Editing a nanobody against a Xylariomycetidae GldA domain-containing protein

The target is an alcohol dehydrogenase iron-type/glycerol dehydrogenase GldA domain-containing protein: MATPSTLEPIPVLLCGKFPSHTKATSEILQPEFKVIKICTNPSEAATAVKALFSSSGSSNGNNNSNSKPILDGIEYDRPRVVIMGGGYSHADFAAIHNVVDGARSVPWVRPLGTKPDGPERLPAQPPSAGEIAGRVRRVLDEHLGELREGGGAGQIWWM

The starting nanobody is: QVQLVETGGGLVQAGGSLRLSCAASGSISSIYIMGWFRQAPGKEREFVATIRLSDGRTYYADSVKGRFTISRDNGKNMVYLQMHSLKPEDTAIYYCAASESDNWDFYYSVDYWGQGTQVTVSS

Predicted complex (target, then binder):
Amino acid sequence: MATPSTLEPIPVLLCGKFPSHTKATSEILQPEFKVIKICTNPSEAATAVKALFSSSGSSNGNNNSNSKPILDGIEYDRPRVVIMGGGYSHADFAAIHNVVDGARSVPWVRPLGTKPDGPERLPAQPPSAGEIAGRVRRVLDEHLGELREGGGAGQIWWM
Amino acid sequence: QVQLVETGGGLVQAGGSLRLSCAASGSISSIYIMGWFRQAPGKEREFVATIRLSDGRTYYADSVKGRFTISRDNGKNMVYLQMHSLKPEDTAIYYCAASESDNWDFYYSVDYWGQGTQVTVSS
Repeated sequence: MATPSTLEPIPVLLCGKFPSHTKATSEILQPEFKVIKICTNPSEAATAVKALFSSSGSSNGNNNSNSKPILDGIEYDRPRVVIMGGGYSHADFAAIHNVVDGARSVPWVRPLGTKPDGPERLPAQPPSAGEIAGRVRRVLDEHLGELREGGGAGQIWWM
Repeated sequence: QVQLVETGGGLVQAGGSLRLSCAASGSISSIYIMGWFRQAPGKEREFVATIRLSDGRTYYADSVKGRFTISRDNGKNMVYLQMHSLKPEDTAIYYCAASESDNWDFYYSVDYWGQGTQVTVSS
């Protein structure tokens, strides 16, 4: 059943090392999801996560001004989910995932090959950019209701 | 930096055996995973076998499972690929690969490649 597109797109932060993968993912996620920022390396991802999730609840806080986070002079919607693709080590993920408390208030999507216990098997060929994008879309679709309700805090969703 | 040097390639008849060696030098304490890929003429490079140096856990591509064995030395600077029951379709350049990441998404985490060693299996 097709969902009416009257709802605002869900903002997504996409951390992906390969432009073909991030392009394919950004395209397949429309219109229900909006990739608001793409990070291509761990340093950029850490900076973006810190900026985009450090609003509200600050001890310096004004009256919860409803201001949007700002990164490099640009206002962003706060991401509802973070997608972190292949090429990020466990140490990279741990550092970025813990850079501010707010980053853990939303779910993070990671490839099965990055699970701590490892996958059951490794295929001889890497998945295509389209296959990766499709896996991302399926995971987000499976959790769509939860995402719209603001759920998933502290969870890792495996693709 | 890490350098990887493969040895042991050559010509072998179908059904034969061959052992490839990969010597790692440089900043080898930062390496978590080592493995082997291969590339036949006109084909894409493909995963063959990998070993995690901390615990010795291994993975094999389905096409070589049961015929190839990856192993390491105690110093973690030598990795071997023992190949048995070789077939003409195993003909390829075999590349040693190493990663500073402990992730198993090997295609995206290879940091160092060797120069490759040719394996040719004649019928």

The site is mostly loop: the target's proline-rich stretch from Gly113 to Pro126, plus Tyr88 to His90, Phe18 and His21. The binder meets it with CDR2, CDR3 and some framework, numbered sequentially along the chain. All structures and binding effects here are computed, and none has been tested experimentally.

1. Bearing p.Asn103Asp in CDR3, the binder is predicted to bind far less strongly than the starting design. Asn103 hydrogen-bonds to the target's Tyr88 backbone and rests against its Ser89 and Thr114, while the variant finds no reliable pose. Trading a neutral amide for a charge may suit this backbone-rich spot poorly.

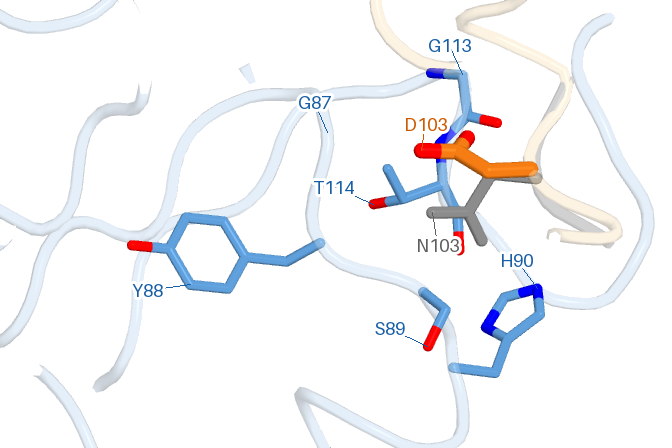
p.Asn103Asp overlaid on the earlier pose near target Tyr88, Ser89 and Thr114, with the old side chain gray, the new one orange and target residues blue. These views use one predicted model apiece and draw its polar contacts as dashes; the text counts only contacts that most of the models share.

2. The variant with p.Tyr59Arg in CDR2 and p.Tyr107Trp in CDR3 engages the target more strongly in the model, and becomes the current lead. Arg59 keeps tyrosine's hydrogen bond to the target's Pro119 backbone and adds one to its Asp117 backbone. Trp107 shifts a backbone bond from target Pro123 to Ala124 and still lies against Gln125 and Pro126. Binder Arg57 also gains a salt bridge to target Asp117. Arginine suits exposed carbonyls and broad rings suit prolines, but neither edit can be credited alone.

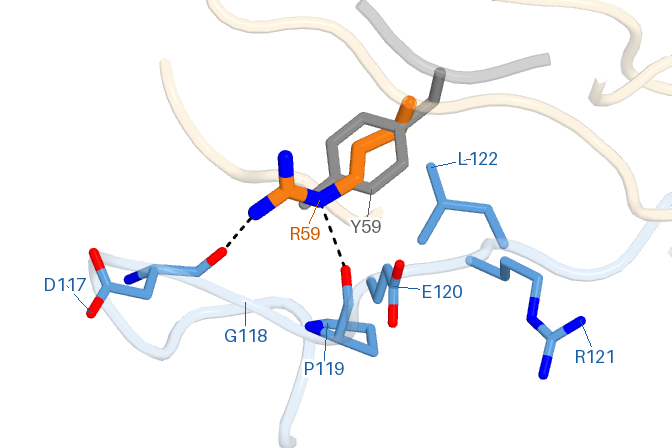
p.Tyr59Arg beside target Asp117, Pro119, Glu120 and Leu122.

3. Introduced into the current lead, p.Trp104Leu in CDR3 produces a large predicted loss in binding. Trp104 bonds to the backbone of target Gly113 and Pro116 and covers Gly118. With leucine, no convincing pose emerges, suggesting that a smaller greasy side chain cannot replace the flat ring.

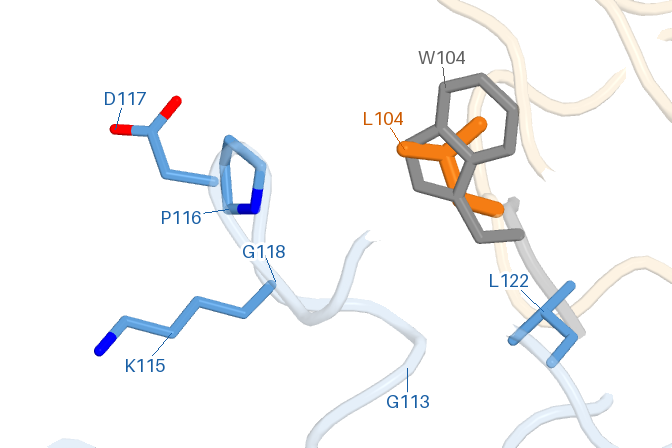
p.Trp104Leu beside target Gly113, Pro116 and Gly118.

4. Incorporating p.Arg59Gly is expected to reduce affinity. Arginine's bonds to target Asp117 and Pro119 disappear, as does its contact with Leu122, and glycine only grazes Glu120. Binder Tyr60 picks up a backbone bond to target Glu120, apparently too little to replace the long side chain.

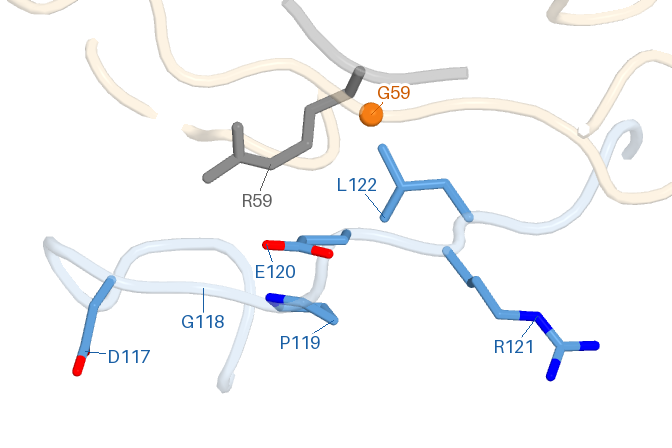
p.Arg59Gly beside target Asp117, Pro119, Glu120 and Leu122.

5. Together, p.Trp104Tyr and p.Trp107Tyr are roughly binding-neutral in the prediction, so the current lead stays. Tyr104 rests on target Pro116 and Tyr107 on target Pro123 and Pro126, though both lose the tryptophans' hydrogen bonds. Rings against prolines may be enough here, although opposing effects could also be cancelling.

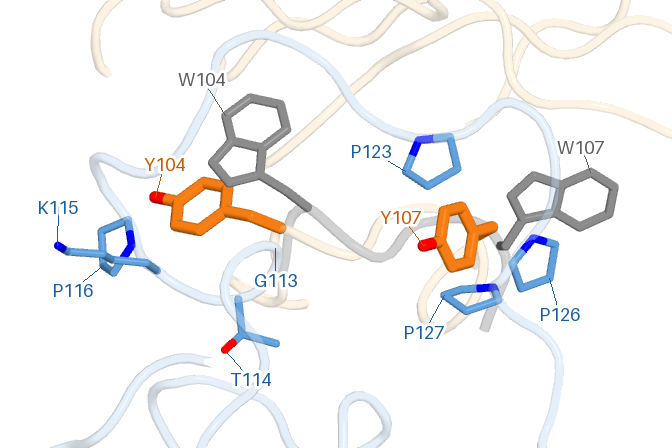
p.Trp104Tyr and p.Trp107Tyr near target Pro116, Pro123 and Pro126.

6. Combining p.Arg57Lys in CDR2 with p.Asp102Thr in CDR3 may render the binder less potent, by the model's estimate. Lys57 keeps the charge but loses the salt bridge to target Asp117 and finds no stable partner. Thr102 only brushes target His90, against which the aspartate sits. Either loss could be responsible.

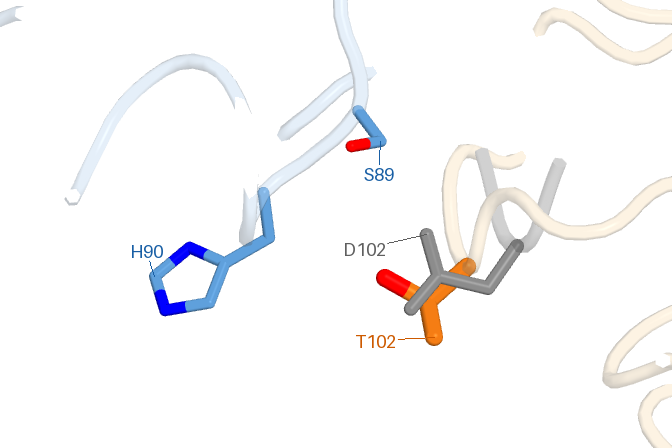
p.Asp102Thr beside target Ser89 and His90.

7. With p.Trp104Lys, the binder is predicted to bind much less strongly. Tryptophan's contacts with target Gly113, Pro116 and Gly118 give way to no dependable pose. Alongside the leucine and tyrosine results, this suggests the position favors an aromatic ring.

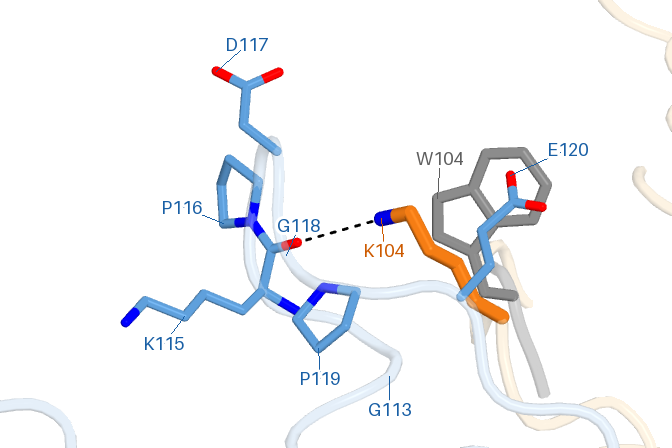
p.Trp104Lys beside target Gly113, Pro116, Asp117 and Gly118.

8. The variant carrying p.Arg52His in CDR2 and p.Asp105Tyr in CDR3 is modeled as engaging the target less strongly than the current lead. Arg52 only skims target Pro116, and histidine holds no lasting contact. Position 105 moves from target Gly86 to Pro111 and Gly113. These changes do not clearly explain the drop, though each edit also removes a charge.

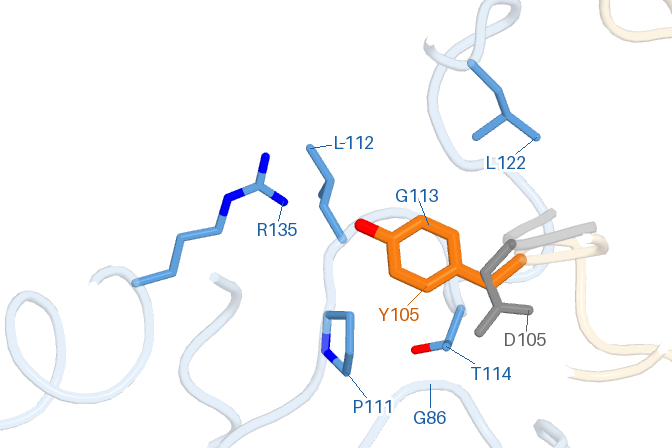
p.Asp105Tyr near target Gly86, Pro111 and Gly113.

9. Placed in the current lead, p.Asp102Pro produces a steep fall in predicted binding. Asp102 lies against target His90, whereas the proline variant has no trustworthy pose. Proline removes the carboxylate and restricts the backbone, and either could unsettle CDR3.

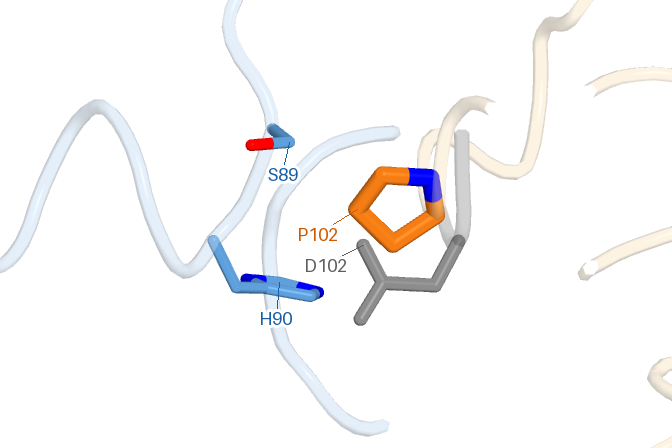
p.Asp102Pro overlaid on the earlier pose beside target Ser89 and His90.

10. Incorporating p.Arg59Tyr and p.Asp102His is expected to reduce affinity sharply. No reliable pose remains to replace Arg59's bonds to target Asp117 and Pro119 or Asp102's contact with target His90. The starting design does dock with Tyr59, which casts suspicion on the histidine without isolating it.

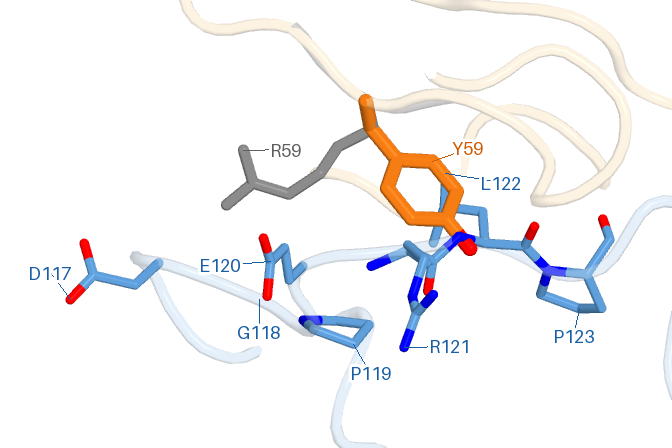
p.Arg59Tyr overlaid on the earlier pose near target Asp117, Pro119 and Leu122.

11. The pair p.Asp102Asn and p.Asn103Leu is a large predicted loss for binding, with no credible pose. Asn102 keeps the shape that meets target His90 but drops the charge. Leucine's side chain cannot hydrogen-bond as Asn103 does with the target's Tyr88 backbone. Either change could matter.

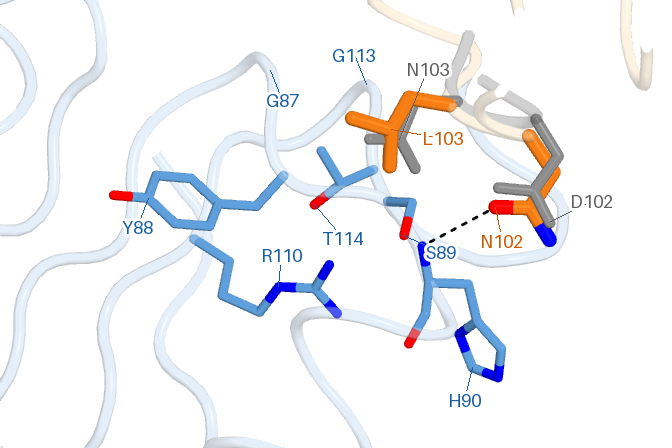
p.Asp102Asn and p.Asn103Leu near target Tyr88, His90 and Thr114.

12. Making p.Asp105Val with p.Trp107Ile may leave the binder far less potent, according to the model. Asp105 touches target Gly86, and Trp107 bonds to target Ala124 while covering Gln125 and Pro126. The variant settles nowhere convincingly. Both replacements are beta-branched and nonpolar, so lost charge, lost ring surface or a stiffer loop could contribute.

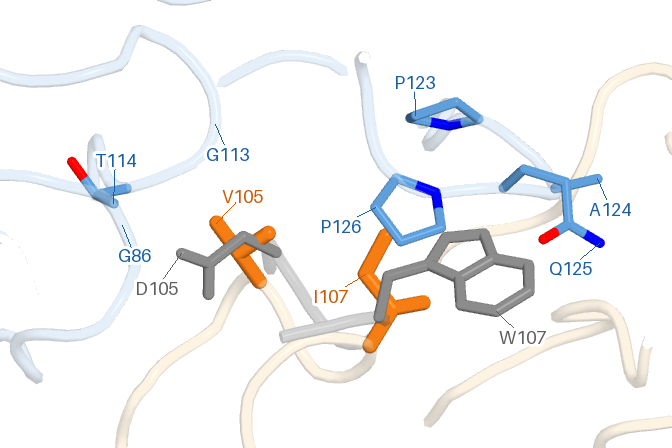
p.Asp105Val and p.Trp107Ile near target Gly86, Ala124, Gln125 and Pro126.

13. Bearing p.Asp102Ser and p.Tyr108Val, both in CDR3, the binder has much weaker predicted binding. Tyr108 nestles among target Phe18, His21, Pro126 and Pro127 and bonds to the Pro127 backbone. Valine probably cannot span that patch, but the pose is unresolved, and losing Asp102 beside target His90 could also be the cause.

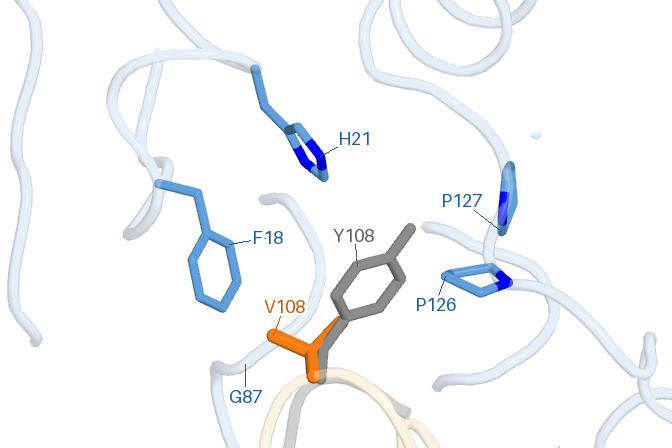
p.Tyr108Val overlaid on the earlier pose among target Phe18, His21, Pro126 and Pro127.

14. The p.Asn103Asp and p.Trp104Tyr variant is computed to engage the target less strongly than the current lead. Asp103 touches target Gly86 and Thr114 but loses the bond to Tyr88. Tyr104 keeps the backbone pairing with target Gly113 and loses the bond to Pro116. Rounds 1 and 5 make the aspartate the likelier cause.

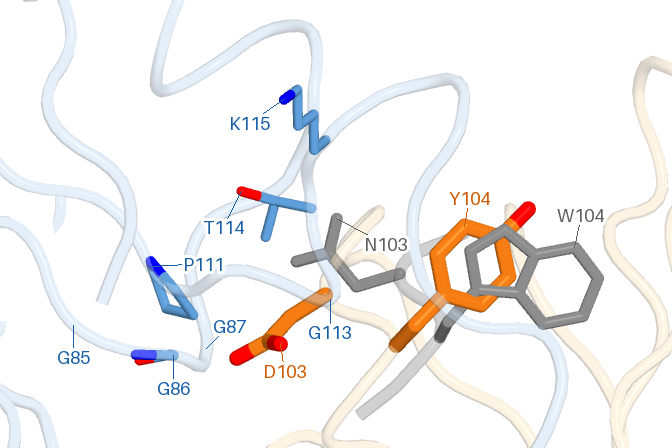
p.Asn103Asp and p.Trp104Tyr near target Gly86, Gly113 and Thr114.

15. Introduced alone into the current lead, p.Asn103Asp produces a predicted loss in binding. Its hydrogen bond moves from the target's Tyr88 backbone to Gly87, and neighboring binder Trp104 loses its bond to target Pro116. Asparagine's side chain can donate hydrogen bonds and aspartate's normally cannot, which may explain why this swap fares poorly in both backgrounds.

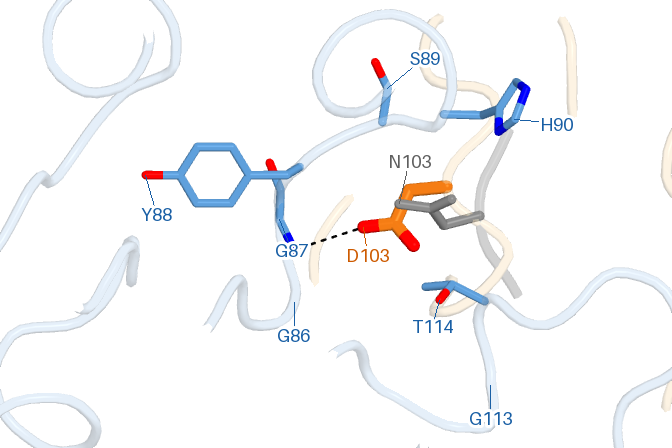
p.Asn103Asp beside target Gly87, Tyr88 and Thr114.

16. Incorporating p.Asp105Glu is expected to boost affinity, and this variant becomes the current lead. Where aspartate touches target Gly86, glutamate lies against Gly113 and Thr114, so extra reach with the same charge may improve the fit. Binder Arg59 trades its bond to target Asp117 for one to Gly113. Binder Arg57 swaps its salt bridge for a bond to target Gly118, but that also happens in weaker variants and cannot explain the gain by itself.

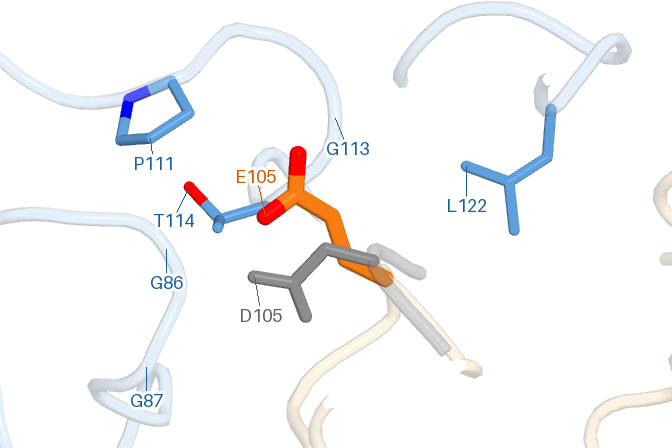
p.Asp105Glu near target Gly86, Gly113 and Thr114.

The best design overall carries p.Tyr59Arg, p.Asp105Glu and p.Tyr107Trp. It is predicted to bind far better than the starting design, with moderate confidence in its interface: QVQLVETGGGLVQAGGSLRLSCAASGSISSIYIMGWFRQAPGKEREFVATIRLSDGRTRYADSVKGRFTISRDNGKNMVYLQMHSLKPEDTAIYYCAASESDNWEFWYSVDYWGQGTQVTVSS

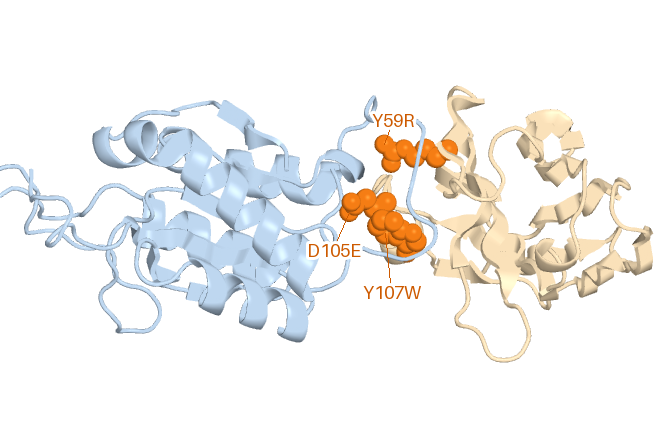
The final complex, with the target pale blue, the binder pale orange and side chains that differ from the start as orange spheres.

So what does this target want? The predictions favor polar side chains that reach its exposed backbone, and aromatic rings against its prolines. In CDR2, that means arginine at 59, and probably at 57, along the target's Gly113 to Leu122 loop. Framework contacts, untested by edits, include binder Phe47 on target Leu122 and Ala124, and a salt bridge from binder Asp62 to target Arg121.

In CDR3, the models favor Asp102 beside target His90, a neutral Asn103, and glutamate over aspartate at 105. They also favor an aromatic at 104, although Trp104 shows no clear contact in the final model and may partly act by shaping the loop. Rings at 107 and 108 cover the target's Pro123 to Pro127 stretch and Phe18, though these positions are only edited alongside others.

The predictions argue against glycine at 59, proline at 102, aspartate at 103, and leucine or lysine at 104. More tentatively, since the evidence comes from paired edits, they disfavor other replacements of Asp102 and branched aliphatic side chains at 105, 107 and 108.